The target was a DUF4276 family protein from Campylobacterota, possibly a single domain of it.

Target sequence: MSNVLIVESENDKFFIEALITNISANIEIGQPICAIDEYECLGGMSNLEERLRALTHRIIKGEIDRVGIIFDADAVGIEERTDQIQEKIDLIVAELPEESNKVKFFIYIQNSEGHGELETVLKAIKSEDAIVADCLESWQECLPDNKKLSSKEFDKFWIQIYQRYDCCTKKEQKQAGLKCNNEVSLKEKAIWNFDNKILNDLKKFLNELGDE

Starting nanobody: QVQLQESGGGLVAAGGSLRLSCAASGNTVSDYVIGWYRQAPGKERELVASIFSDGSTYYADSVKGRFTISRDNAKNTVYLAMASLKPEDTAVYYCAATNTYPLPSQLSSPKLYQYWGQGTQVTVSS

The predicted pose of the binder on its target:
Amino acid sequence: MSNVLIVESENDKFFIEALITNISANIEIGQPICAIDEYECLGGMSNLEERLRALTHRIIKGEIDRVGIIFDADAVGIEERTDQIQEKIDLIVAELPEESNKVKFFIYIQNSEGHGELETVLKAIKSEDAIVADCLESWQECLPDNKKLSSKEFDKFWIQIYQRYDCCTKKEQKQAGLKCNNEVSLKEKAIWNFDNKILNDLKKFLNELGDE
Amino acid sequence: QVQLQESGGGLVAAGGSLRLSCAASGNTVSDYVIGWYRQAPGKERELVASIFSDGSTYYADSVKGRFTISRDNAKNTVYLAMASLKPEDTAVYYCAATNTYPLPSQLSSPKLYQYWGQGTQVTVSS
Repeated sequence: MSNVLIVESENDKFFIEALITNISANIEIGQPICAIDEYECLGGMSNLEERLRALTHRIIKGEIDRVGIIFDADAVGIEERTDQIQEKIDLIVAELPEESNKVKFFIYIQNSEGHGELETVLKAIKSEDAIVADCLESWQECLPDNKKLSSKEFDKFWIQIYQRYDCCTKKEQKQAGLKCNNEVSLKEKAIWNFDNKILNDLKKFLNELGDE
Repeated sequence: QVQLQESGGGLVAAGGSLRLSCAASGNTVSDYVIGWYRQAPGKERELVASIFSDGSTYYADSVKGRFTISRDNAKNTVYLAMASLKPEDTAVYYCAATNTYPLPSQLSSPKLYQYWGQGTQVTVSS
């Protein structure tokens, strides 16, 4: 029996992998449903539906006990995103034989205060002084309205600057694309407070998903 | 797919007691999270109580200490025992089942529930 987790992006996978390293959880994290490097998970709900269908033969054979799903709240928020995911679960469950009704589904919506995405959460759990990155708030405020980054774009940029200029050495900055990205920072650097209480619900989700 | 049928509703005086039943057919009730929801006129459905596969329970603050959810696996039935009833408890009560296990922040969301009964009316007179 396997506990399977579906995530949107490779960066979501890196974050969860870093988080579960400190938790005794038995979770299979598959290939993310969206490509690395996308700012947006275009077709994310269709990709979720396709991934859920790809699991049905393992579910029918009794090989999967629990299926977890993590998506970003974005601007639509926790409730709307949860409803969208549940609609896809409902489609799949309706197609399963009655014997397969023992599979359990778990939904978590990545957010800070009800909205946002992974970078919103990472910004909230930083453990280093963000001297350079915090200057971006004034930079964004300075821009004309038609040149401002969206909240999502700004958080992603803020995290890139935090990792590169507040957390990497000058030597590492010469290879910032290789040394100062989300994968390296989450796996190899101590720049995140994984004990921050905003992660408590996510940790509870991961423990319940990985519980035997 | 599981089918749910509520019974036991009716008219009761304030301070009285009533027991609702949710009989399941087609599937084993203990394989689901079962929730009791209620909907008063002009209001949204709200969660009253839930019982999980492992037998653990949840209650809304408004009914805690007065209502008890339970499950009889031999009869494939979930019960809601309601005591110290108030006029505010007047509503249509629905039984619902889901394979999606709610986290504490999700408990009140009726859209997580895939299967619903037809409802039973509870009226508490003053």

Every structure and binding outcome here was computed, and none was measured.

The first candidate changed P to V at position 102, in the binder's CDR3 (numbering is sequential along each chain). The proline had no steady target contact. Predicted engagement improved, and this became the incumbent, the best design so far. The valine only grazed target T82 and I107, but the pose shifted: binder Y101 gained backbone hydrogen bonding with target I107, while contacts with target N101 and K102 disappeared. Removing proline may have freed the loop to pair with the target's strand.

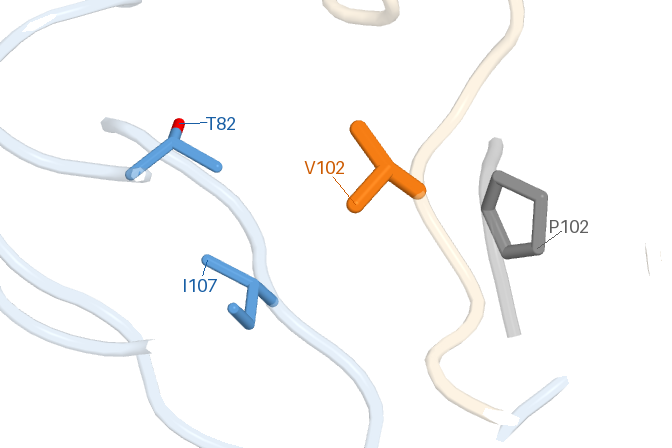
P to V at position 102 near target T82 and I107, with the old side chain gray, the new one orange and target residues blue. In every panel, a dashed line is a polar contact in that particular model; some don't hold up in repeat predictions, and the text doesn't count them.

Next came Q to V at position 106. The glutamine lay against target I78, Y108 and I109 and hydrogen-bonded to the I109 backbone. This variant was predicted to bind worse. Valine kept only I78, probably because it was shorter and had no amide to offer.

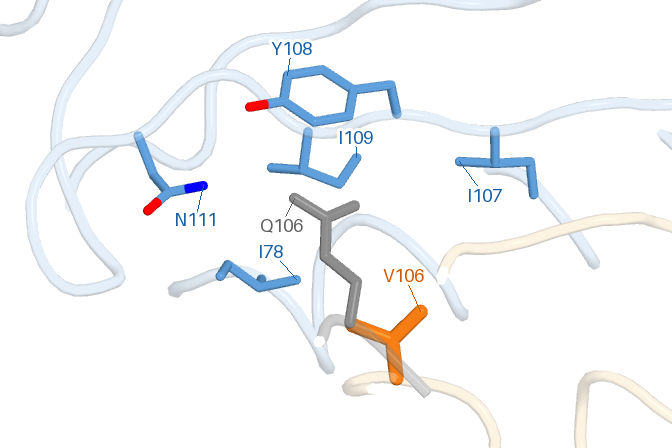
Q to V at position 106, with target I78, Y108 and I109.

The third candidate combined T to L at position 100 with L to D at position 112. The threonine hydrogen-bonded to target Q86 and touched F105 and I107; the leucine rested on target T82 and Q86. The computed result was a large loss, and the complex could not be placed reliably. Losing a hydroxyl or adding charge beside an acidic helix could each have been responsible.

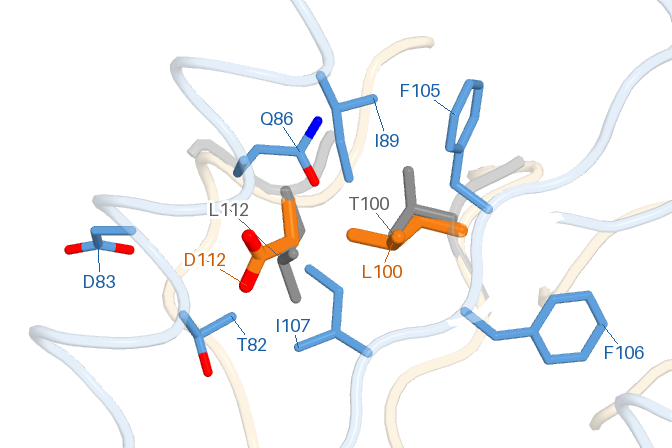
T to L at position 100 and L to D at position 112, with target T82, Q86, F105 and I107.

Another pair was Y to L at position 101 and V to W at position 102. The tyrosine made backbone hydrogen bonds with target F105 and I107 and packed against F106, F205 and E208; the valine made only glancing contact. The binder was now expected to bind less readily. In a shifted pose, tryptophan took over much of the tyrosine's site, and binder L103 left target Y108 and D201. The rearrangement may have cost more than it returned.

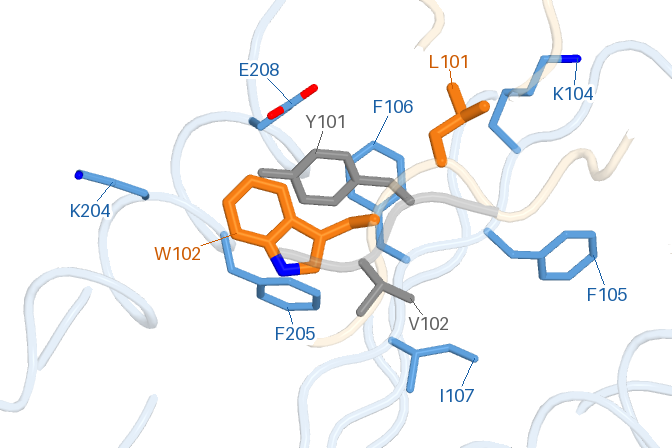
Y to L at position 101 and V to W at position 102, with target F106, F205 and E208.

Then came Y to I at position 101 alone, replacing the ring that spanned target F106, F205 and E208. Modelled engagement fell below the incumbent's. Isoleucine preserved the backbone bonds and touched F106 but missed the two helix residues, suggesting that the ring's reach mattered.

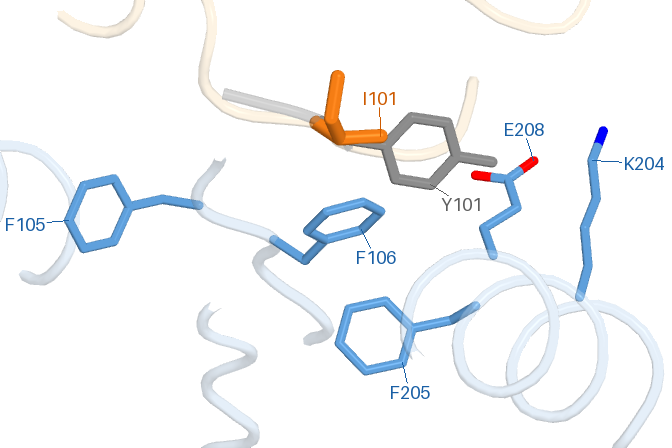
Y to I at position 101, with target F106, F205 and E208.

The following mutation, Q to T at position 106, replaced the glutamine bonded to the target's I109 backbone. The predicted interface was weaker. Threonine merely brushed target I78 and T82, so polarity without length seemed insufficient.

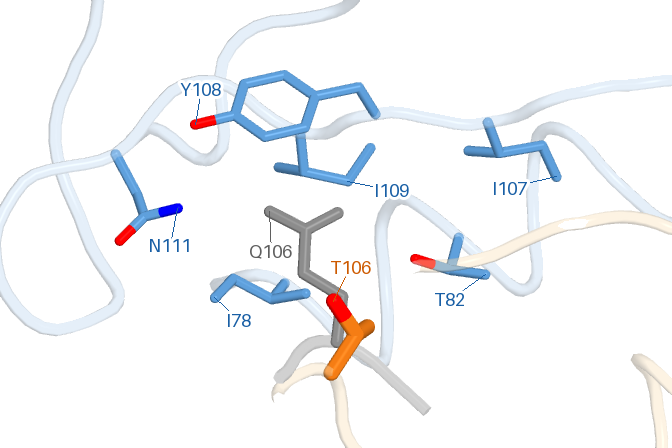
Q to T at position 106, with target I78, T82 and I109.

In CDR1, the next candidate changed V to I at position 29, where the valine had no lasting target contact. The prediction was a gain, making this the incumbent. Isoleucine had no lasting contact either, but binder D31 gained a salt bridge and a backbone hydrogen bond to target K104. Binder D54 traded an unfavorable approach to target E208 for a salt bridge with K204. The extra bulk may have helped indirectly by repositioning the loops.

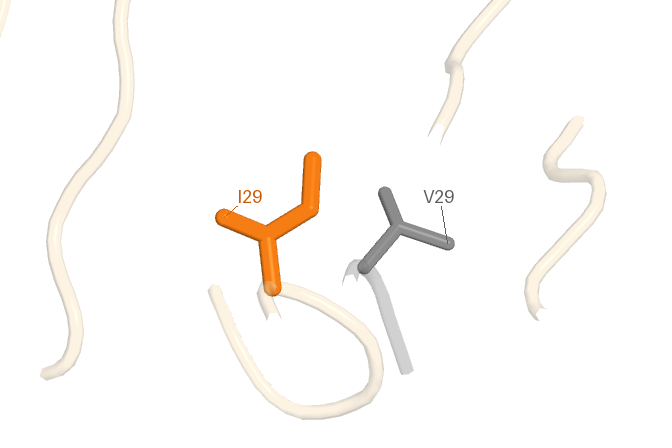
V to I at position 29, with no target residue close enough to draw.

Y to H at position 101 again replaced the tyrosine lying across target F106, F205 and E208. The binder was predicted to bind less readily. Histidine kept the backbone bonds and F106 and hydrogen-bonded to E208, but lost the packing on F205 and E208, while binder D54 again neared E208's like charge. A smaller, polar ring apparently covered this patch less well.

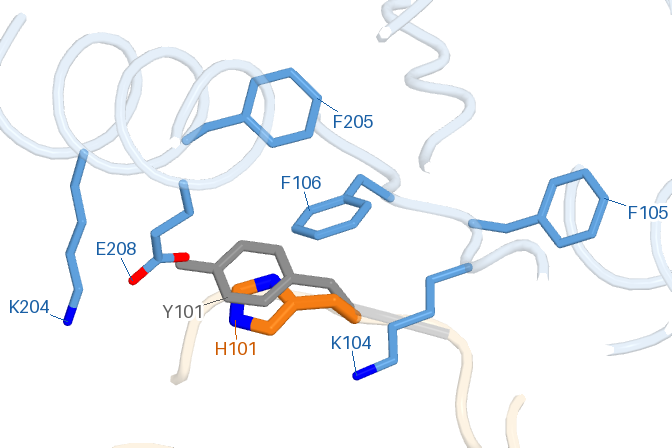
Y to H at position 101, with target F106, F205 and E208.

The ninth candidate joined V to I at position 33 with V to K at position 102. The first valine made no steady target contact, and the second just grazed target I107. Computed engagement improved, and both mutations entered the incumbent. Binder I33 remained out of contact, whereas the lysine packed against target T82 and I107 and hydrogen-bonded to T82. Its long chain and polar tip offered a plausible explanation, though neither mutation was tested alone.

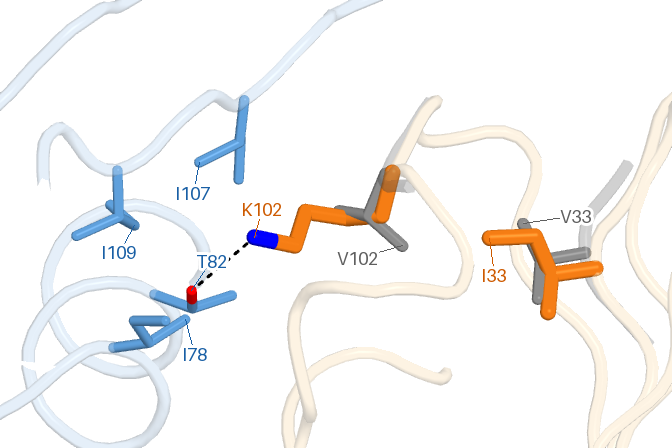
V to K at position 102 and V to I at position 33, with target T82 and I107.

Next was L to I at position 107, where the leucine lightly touched target I78, E79 and T82. This variant was modelled as binding far worse. Isoleucine packed against target E79, and the contacts did not explain so large a drop.

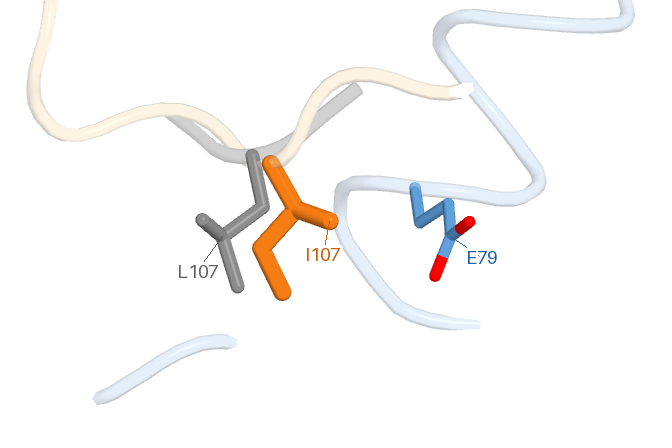
L to I at position 107, with target E79.

Q to T at position 106 returned, together with Q to N at position 114. These glutamines hydrogen-bonded to the target's I109 backbone and to D90, respectively. The predicted loss was large. Threonine had no steady contact, and asparagine kept the D90 bond but lost its packing there. Binder S105 also lost its bond to target D201. Threonine had already hurt an earlier incumbent, so the asparagine's share was unclear.

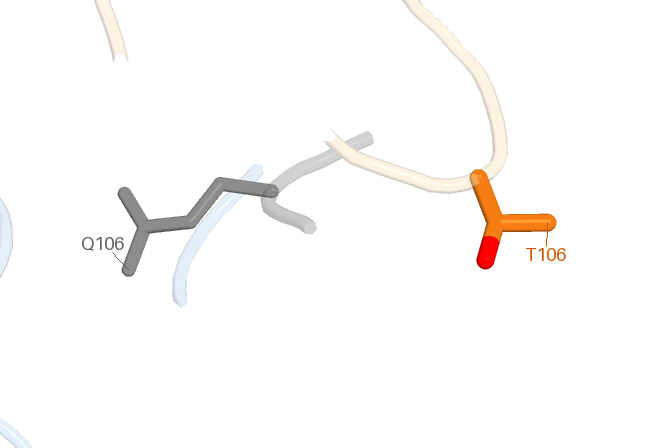
Q to T at position 106, with the old binder laid onto the new pose and no target residue close enough to draw.

The twelfth candidate paired Y to R at position 101 with L to Y at position 112. The original tyrosine bridged the target's strand and its F205 helix, and the leucine rested on target Q86. The binder was expected to bind far less readily, and no dependable pose emerged. Losing the ring fitted earlier results, but crowding at position 112 might also have contributed.

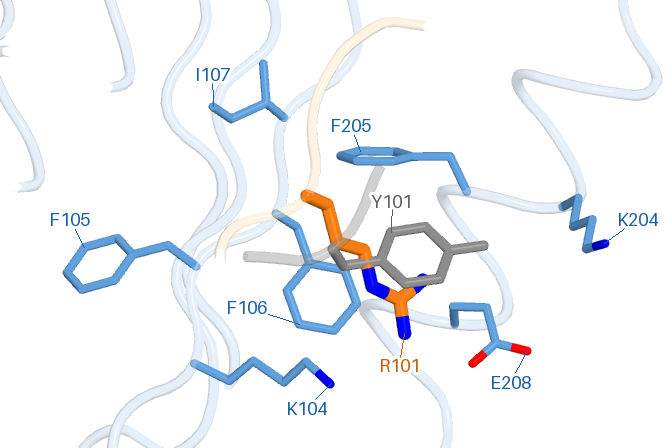
Y to R at position 101, with the variant laid onto the earlier design's pose near target F106, F205 and E208.

Then came L to F at position 103, where the leucine sat against target Y108, D201 and K204. Predicted engagement dropped sharply. Phenylalanine touched target Y108, K204, F205 and E208 and made backbone bonds with I107 and I109, but left D201. The contacts gave no clear reason, though the bulkier ring may have strained the loop.

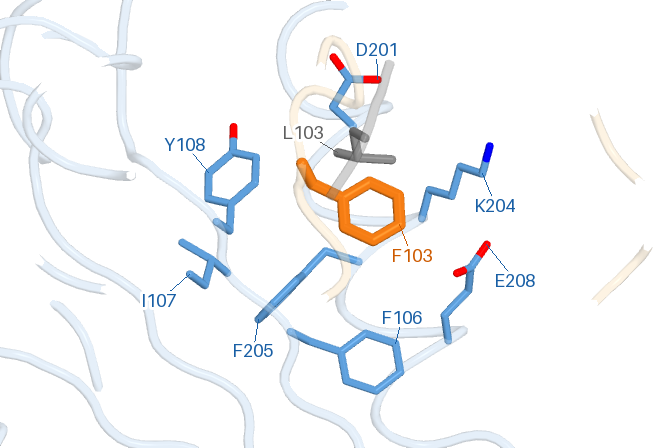
L to F at position 103, with target Y108, D201, K204 and F205.

S to G at position 105 removed a serine that hydrogen-bonded to target D201. The computed interface was much weaker. Glycine made no steady contact, and binder Q106 lost its packing on target I78 and Y108, although new bonds to target E79 appeared farther along the loop. The serine probably both anchored the loop and limited its flexibility.

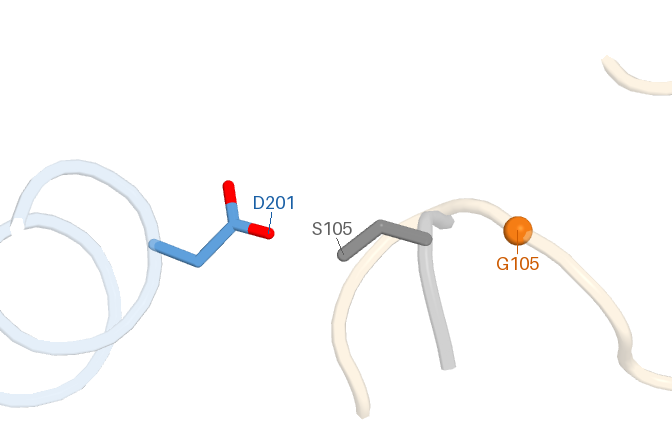
S to G at position 105, with target D201.

Q to N at position 106 shortened the glutamine that reached target I78, Y108 and I109 by one carbon. The prediction was a large loss. Asparagine held no steady contact, and the bond from binder S105 to target D201 vanished. As with valine and threonine, insufficient reach was the likely cause.

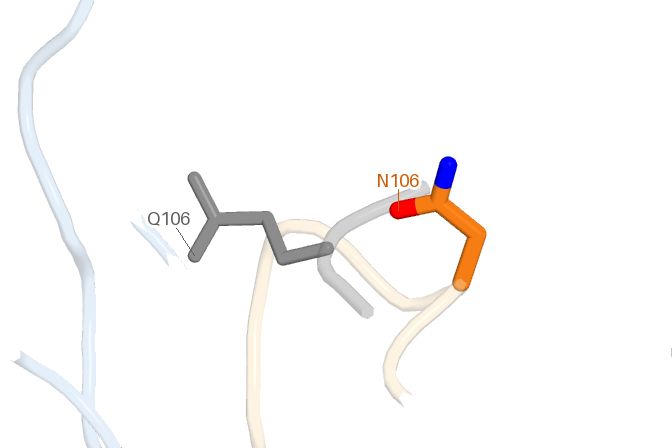
Q to N at position 106, with the old binder laid onto the new pose and no target residue close enough to draw.

The best design overall was the ninth candidate, which differed from the start by V to I at positions 29 and 33 and P to K at position 102. It was predicted to bind far better than the start, with a confidently modelled interface.

Final sequence: QVQLQESGGGLVAAGGSLRLSCAASGNTISDYIIGWYRQAPGKERELVASIFSDGSTYYADSVKGRFTISRDNAKNTVYLAMASLKPEDTAVYYCAATNTYKLPSQLSSPKLYQYWGQGTQVTVSS

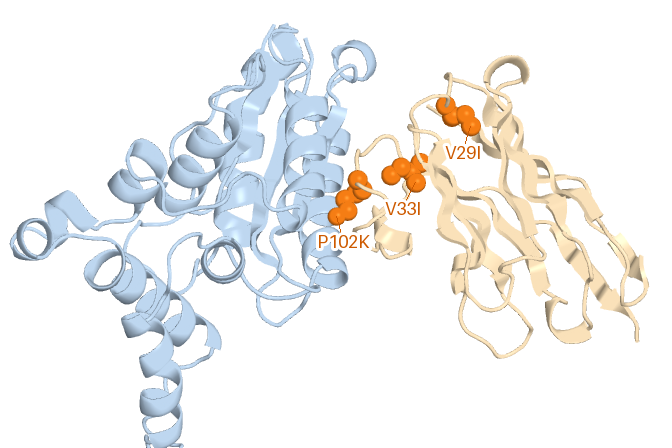
The final complex, with the target pale blue, the binder pale orange and side chains that differ from the start as orange spheres.

The predictions favored a CDR3 paired with the target's strand at F105 and I107 and reaching the helices on either side. That meant a large aromatic ring at binder position 101, leucine at 103, serine at 105 to bond with target D201, and glutamine at 106 to reach the target's I109 backbone. Lysine at 102, accompanied by isoleucine at 33, also fared well. Around this core, binder T100 and L112 met target Q86, binder Q114 met D90, and binder D31 and D54 paired with target K104 and K204, bridges that appeared with isoleucine at 29. The predictions argued against proline at 102, smaller residues at 101, 105 or 106, phenylalanine at 103 and isoleucine at 107.